The target is a PaaI family thioesterase from Alphaproteobacteria. The site spans the edge of a sheet, neighbouring helices and loops, and a long N-terminal stretch, mixing small hydrophobic patches with charged side chains. The binder is a 78-residue minibinder. All structures and binding effects here are computed, and none has been measured.

Target sequence: MTTCSATDVDQMTSNERGARPVHDENPLLDYLGIGLVRWGPGKSEFRIAVEARHLNRAGNLQGGVIATILDAACGYAGLWSDAESAPGNAVTTMLTVSYLAKANVGILTATGRVTKAGRKLYFASGELIDASGTLIAIASGTFMHQRPR

Starting binder: DIVVEITQKEPDALVLKIYYKDKSKKITKEDVIKALEKLGFKLYKKYKSGLIFIKNGNYFKASFYDGKEATVNLYKIQ

Predicted structure:
């Protein structure tokens, strides 16, 4: 907690890595301009600024890009670790996306939340929302933890 | 001579296009860092695929799509 905690109250996390910003190396997400902005136990948040390179022939955000950011939001939600070692890893075994509205501009937010966690598998839900609060898409996914080293 | 254009702006996010005026050269990661420093961002950490900056006590995740015209996305880290 920084000066916001003394005056502002929106930061009450004890599992952050010594006040370091959240981060994870993911070249595909970086290439697509998808950024991890919040990561904690059972939750994640990503942003994407829609650019021409993300659009399909009709000028709308490509469904595969939407699936990519929702896969990340759902998957990362179950991979948070407060240890100094690398976060866990998982593979997607199922991702179902419902495309609810079109998007062609602006900065969108994807949130992920674990809905059920087991030893080998976890389930998560995701939502993609634009700046005005419009729900662009939702997802549910199943993920399998990978064996640690 | 590097040009910086703001293409999208929100309170917690910024999108830039960065290019050499003559477009004869590819924008490098170092060019992106210099451009952001001129806008008041300070490099906090350089990763293999991404960058984190500080401005006014806040962290920003920066990623860029490189080329002769680089797109840089800056998102405030919550």
């Amino acid at each position: 907690m920084t000066t916001c905690s003394a005056t502002d109250v929106d930061q009450m996390t004890s599992n952050e890595r010594g006040a370091r910003p959240v981060h994870d190396e993911n070249p595909l997400l970086d290439y697509l301009g998808i950024g991890l902005v919040r990561w904690g136990p059972g939750k994640s948040e990503f942003r994407i600024a829609v650019e021409a390179r993300h659009l399909n022939r009709a000028g709308n955000l490509q469904g595969g890009v939407i699936a990519t950011i929702l896969d990340a939001a759902c998957g990362y939600a179950g991979l948070w670790s407060d240890a100094e070692s690398a976060p866990g890893n998982a593979v997607t075994t199922m991702l179902t996306v419902s495309y609810l509205a079109k998007a062609n501009v602006g900065i969108l937010t994807a949130t992920g939340r674990v809905t059920k966690a087991g030893r080998k598998l976890y389930f998560a839900s995701g939502e993609l929302i634009d700046a005005s609060g419009t729900l662009i898409a939702i997802a549910s996914g199943t993920f399998m933890h990978q064996r640690p080293r | 001579d590097i040009v910086v254009e703001i293409t999208q702006k929100e309170p917690d996010a910024l999108v830039l296009k960065i290019y050499y005026k003559d477009k004869s050269k590819k924008i490098t990661k170092e060019d992106v860092i210099k451009a952001l420093e001129k806008l008041g961002f300070k490099l906090y950490k350089k990763y293999k695929s991404g960058l984190i900056f500080i401005k006014n006590g806040n962290y920003f995740k920066a990623s860029f799509y490189d080329g002769k015209e680089a797109t840089v996305n800056l998102y405030k880290i919550q």

The starting design is our initial running best, and each mutant is built on the running best of the moment.

A13G + I77L is predicted to be severely destabilizing for binding. The binder's Ala13 only grazes target Ile107, while its Ile77 rests on target Pro21, and the mutant finds no reliable placement. Glycine may weaken the strand and leucine may fit the proline poorly, but I cannot separate the two.

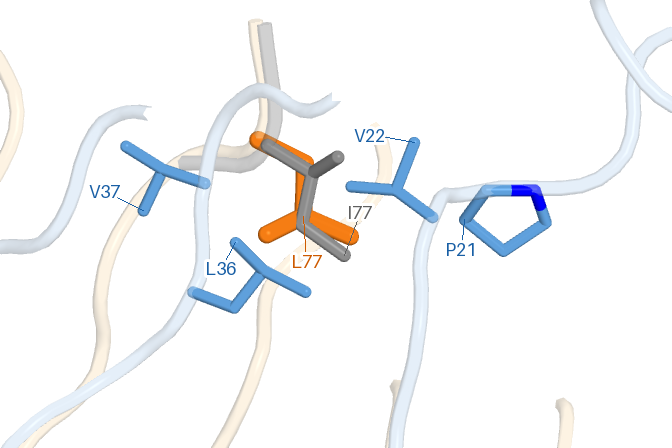
I77L is overlaid on the earlier pose near target Pro21 and Val37, with the old side chain gray, the new one orange and target residues blue, as in every close-up. Throughout, dashed lines are the polar contacts of just the one model drawn; the discussion ignores those that don't recur across predictions.

The binder with D12Q + K48Y is predicted to underperform the running best badly. Its loop residue Asp12 forms a salt bridge with target Arg47, which neutral glutamine merely brushes. Position 48 gains a backbone hydrogen bond to target Glu25, but the pose shifts. The lost charge pairing may contribute.

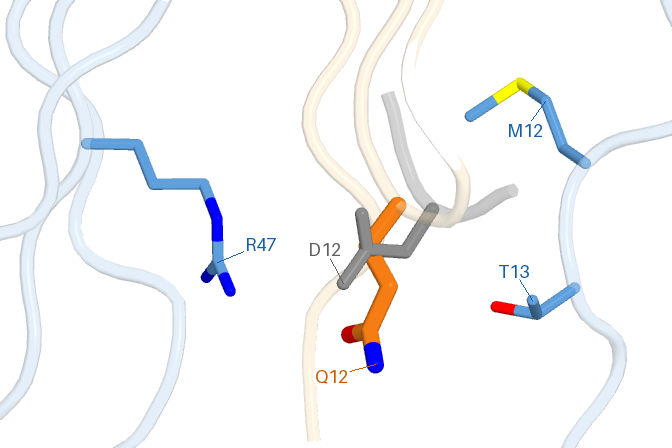
D12Q is shown beside target Met12, Thr13 and Arg47.

Y47S + Y59S gives a large predicted loss of affinity. The binder's Tyr47 lies against target His23 and its Tyr59 against target Pro21. Neither serine keeps a steady contact, the pose moves, and binder Ile77 also leaves Pro21. This target loop seems to need broad side chains to cover it.

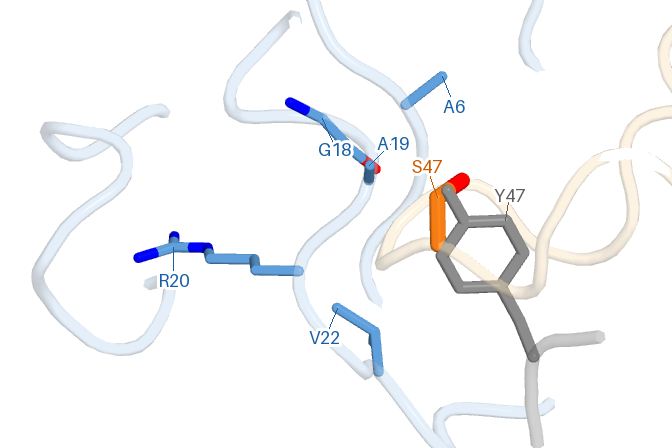
Y47S is shown with target Gly18, Ala19, Arg20 and Val22.

The Y47F + I77V mutant is expected to associate far less readily than the running best. Phenylalanine still meets target His23, but the shorter valine contacts target Ala19 instead of Pro21. The binder shifts, and its Lys61 loses a salt bridge to target Asp30. Even conservative trimming appears to upset the fit.

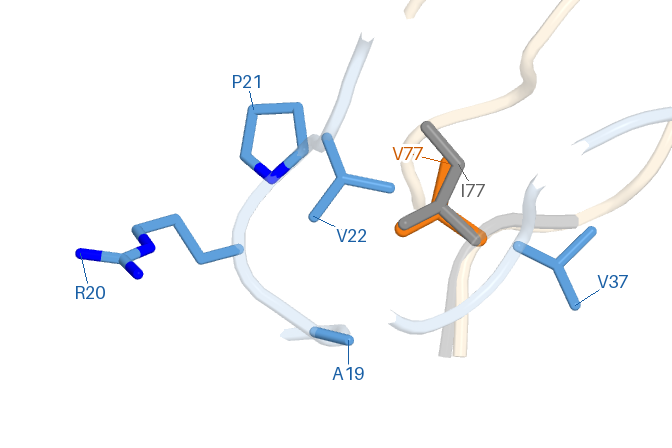
I77V is shown with target Ala19, Pro21 and Val37.

Y65L + K76F is predicted to be detrimental to binding. Leucine keeps the contacts that binder Tyr65 makes with target Tyr31 and Arg53, and Phe76 reaches target Arg17, where the lysine only skimmed Val37. These contacts do not explain the loss, although an aromatic ring may suit the tyrosine and arginine better than leucine does.

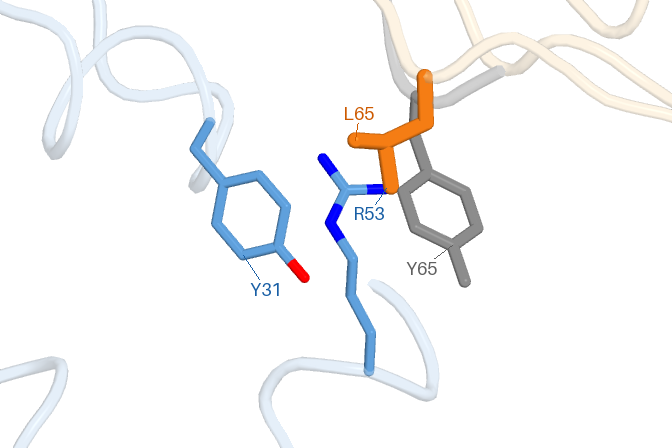
Y65L is shown against target Tyr31 and Arg53.

With Y75F + Q78E in place, computed binding is about the same as for the running best, which stays unchanged. Without its hydroxyl, binder residue 75 loses hydrogen bonds to the backbone of target Gly33 and Ala49, but the ring still lies on Gly35, Arg47, Ile48 and Ala49. The binder's Glu78 adds a salt bridge to target Arg38, while its Asp12 loses the one to Arg47. Gains and losses may cancel.

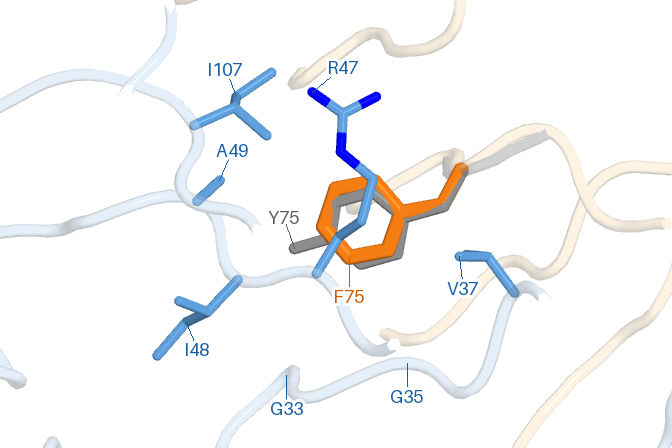
Y75F is shown among target Gly33, Gly35, Arg47, Ile48 and Ala49.

Y47M + Q78E is predicted to destabilize binding. Methionine contacts target Glu25 as well as His23, yet the pose shifts. Binder residue 78 keeps its backbone pairing with target Val37, this time without a salt bridge to Arg38. Since Q78E also appears in a neutral mutant, I suspect the loss of the ring at 47.

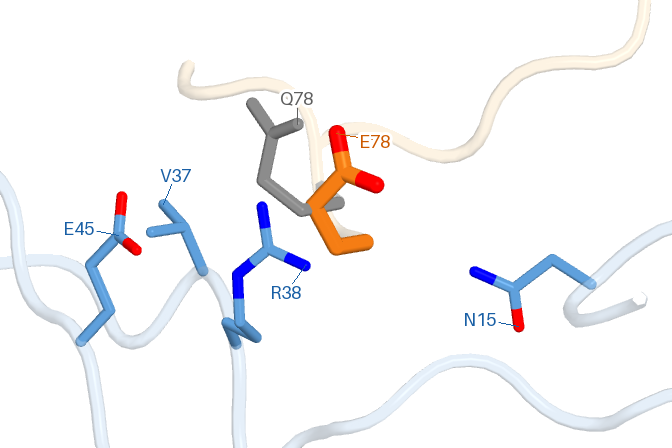
Q78E is shown near target Val37 and Arg38.

The binder with K55Y + S63T is predicted to outbind the running best, and replaces it. Its Lys55 has no lasting target contact, whereas tyrosine packs against target Val9 and Asp10 and hydrogen bonds to Asp10 through both side chain and backbone. Threonine, well suited to a strand, keeps the serine's contact with target Asp30 and adds Gly33. The wider footprint plausibly outweighs the polar contacts that binder Ser49 and Lys61 lose with Asp30, though either substitution could be responsible.

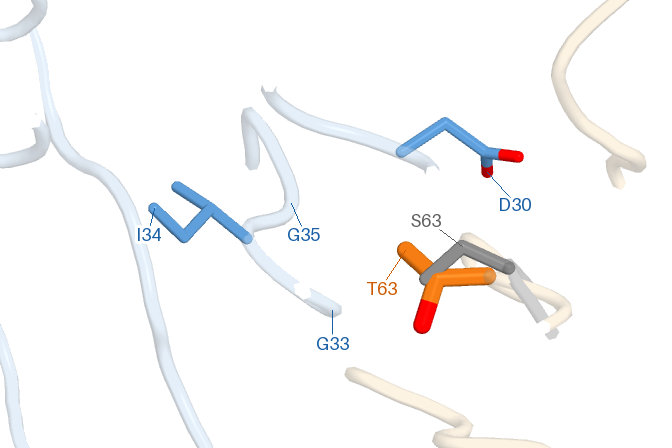
S63T is shown beside target Asp30, Gly33, Ile34 and Gly35.

N73S + K76M brings a predicted gain in affinity, and both substitutions are carried forward. The binder's Asn73 hydrogen bonds to target Glu51, while serine only grazes Ala49. Methionine settles on target Thr13, which the lysine hardly reached, and binder Tyr75 picks up packing on target Ala49. Better nonpolar contact along this strand may repay the lost hydrogen bond.

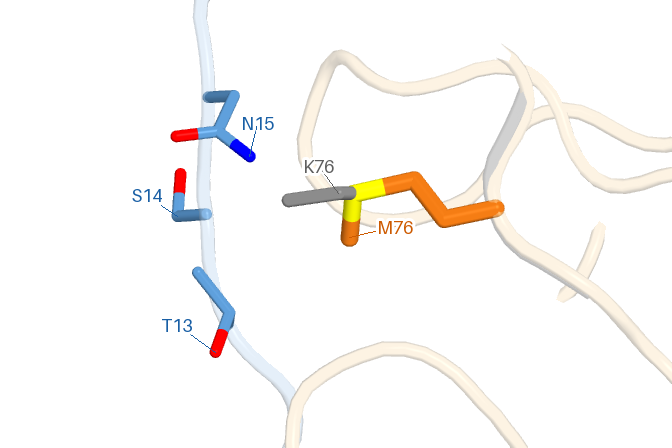
K76M is shown beside target Thr13, Ser14 and Asn15.

The K48Q + M76R mutant is expected to associate about as readily as the running best, and is not kept. Binder residue 48 holds target Glu25 through its backbone, which glutamine does equally well. Arginine exchanges the packing on target Thr13 for a hydrogen bond to the backbone of target Met12, apparently an even trade.

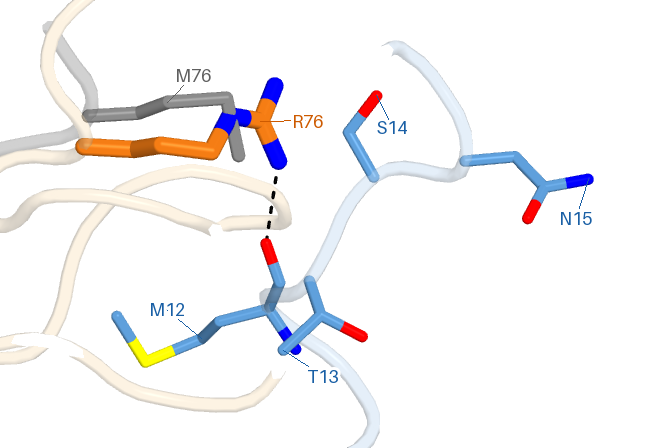
M76R is shown near target Met12, Thr13, Ser14 and Asn15.

L16D + Y19L is predicted to be highly detrimental, leaving no dependable pose. The binder's Leu16 has only a glancing contact with target Cys4, and its Tyr19 has no steady partner. Both sit in the second strand, so I suspect damage to the binder's own fold, particularly from a charge replacing leucine.

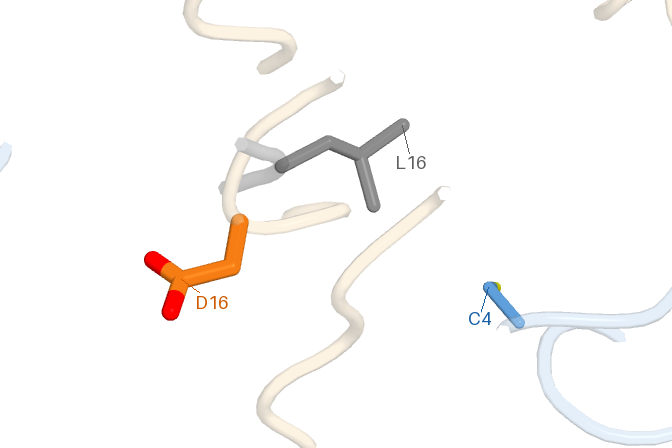
L16D is overlaid on the earlier pose near target Cys4.

With A13W + K61N in place, modelled binding is much weaker than for the running best. Tryptophan extends the alanine's contact with target Ile107 to Val37, Arg47 and Ala49, but binder Gln8 loses its hold on target Gly106. Asparagine also gives up the hydrogen bond that binder Lys61 now makes to target His23. The bulky ring may gain its contacts at its neighbours' expense.

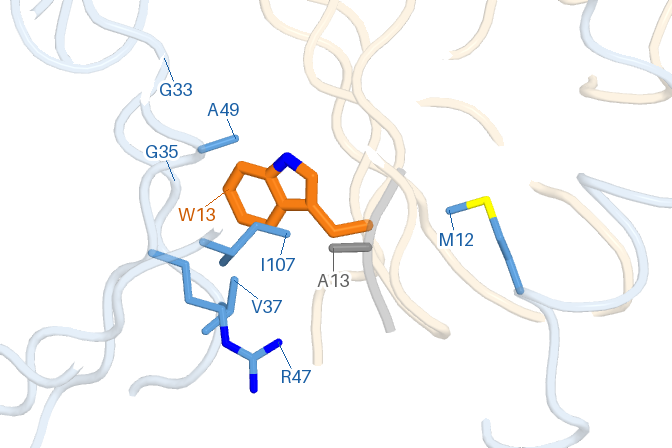
A13W is shown among target Val37, Arg47, Ala49 and Ile107.

F41E + Y65K is predicted to destabilize binding severely, with no credible pose remaining. The binder's Phe41 covers target Val9, and its Tyr65 lies on target Tyr31 and Arg53. Charges are probably poor replacements for these rings, since glutamate would face a nonpolar side chain and lysine an arginine.

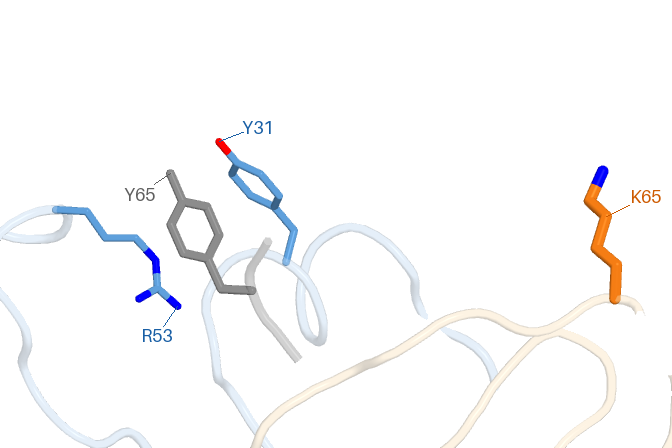
Y65K is overlaid on the earlier pose beside target Tyr31 and Arg53.

The binder with Q8V + Y47K is predicted to fall far short of the running best, and cannot be placed with confidence. Its Gln8 hydrogen bonds to the backbone of target Val50 and Gly106, which a valine side chain cannot do. Lysine removes the ring lying on target His23 and Glu25. Either loss could matter.

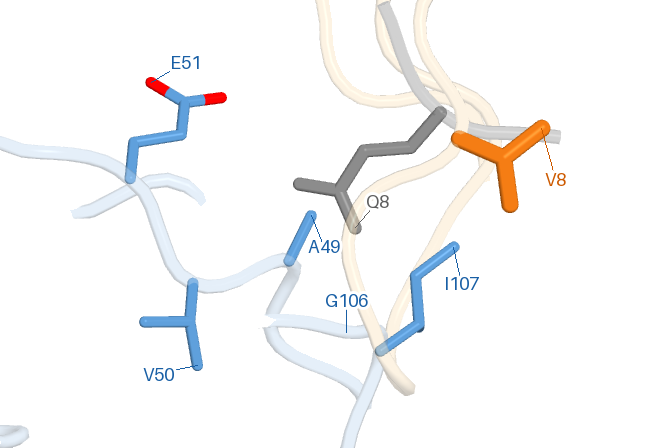
Q8V is overlaid on the earlier pose near target Val50, Gly106 and Ile107.

T63Q + M76S gives a steep predicted drop in affinity. Where threonine packs on target Asp30 and Gly33, glutamine keeps Gly33 and hydrogen bonds to Asp30 and the backbone of Ile34 and Gly35. Serine trades packing on target Thr13 for a hydrogen bond to Ser14. Meanwhile binder Tyr75 loses contact with target Ala49 and Ile107, so the new polar bonds may not compensate for poorer packing.

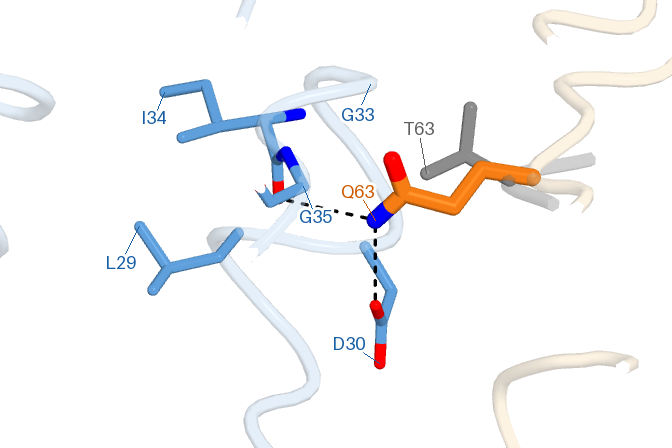
T63Q is shown beside target Asp30, Gly33, Ile34 and Gly35.

The L16D + K38A mutant is expected to associate far less readily than the running best, and has no trustworthy pose. The binder's Lys38, on its helix, makes no steady target contact, and its Leu16 only skims target Cys4. Both mutants containing L16D fail in the same way, which points to the aspartate, although it is never tested alone.

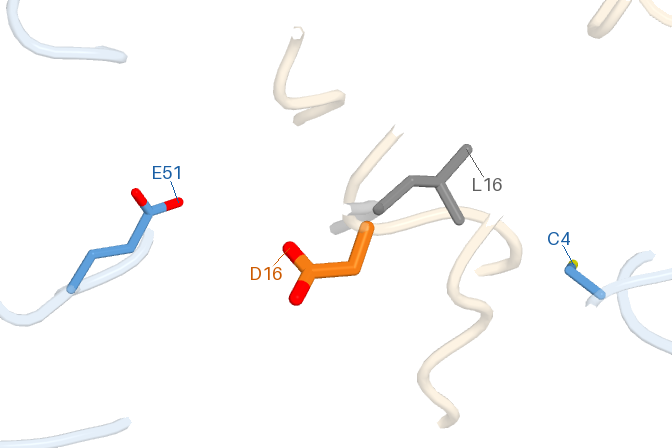
L16D is overlaid on the earlier pose with target Cys4 and Glu51.

The best design overall carries K55Y + S63T + N73S + K76M. It is predicted to bind far better than the start, with a confidently modelled interface.

Final binder: DIVVEITQKEPDALVLKIYYKDKSKKITKEDVIKALEKLGFKLYKKYKSGLIFIYNGNYFKATFYDGKEATVSLYMIQ

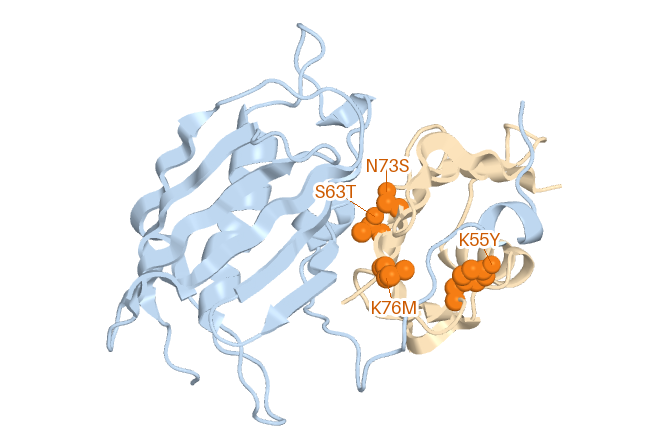
The final complex is shown with the target pale blue, the binder pale orange and the side chains that differ from the start as orange spheres.

The predictions favor a binder that covers this target's scattered patches with rings and other nonpolar side chains. Binder Tyr47, Tyr59 and Ile77 cover the loop around target Pro21 and His23, and Tyr65 meets target Tyr31 and Arg53. Binder Phe41 and Tyr55 engage target Val9, with the tyrosine also bonding to Asp10. An aromatic ring at binder position 75 lies across target Gly35 and Arg47 to Ala49, and its hydroxyl appears dispensable when paired with Q78E.

Elsewhere on the binder, the models favor compact threonine at 63 and a long side chain, methionine or arginine, at 76. They retain Gln8 for the target backbone, Asp12 for target Arg47 and Lys61 for target His23. Positions 48 and 78 bond through their backbones and look more tolerant.

The changes to avoid are replacing Tyr47, shrinking or charging the other contact rings, altering Ile77, putting glycine or tryptophan at 13, and putting aspartate at 16. Because all substitutions come in pairs, these assignments remain inferences, and extra contacts alone do not reliably improve predicted binding.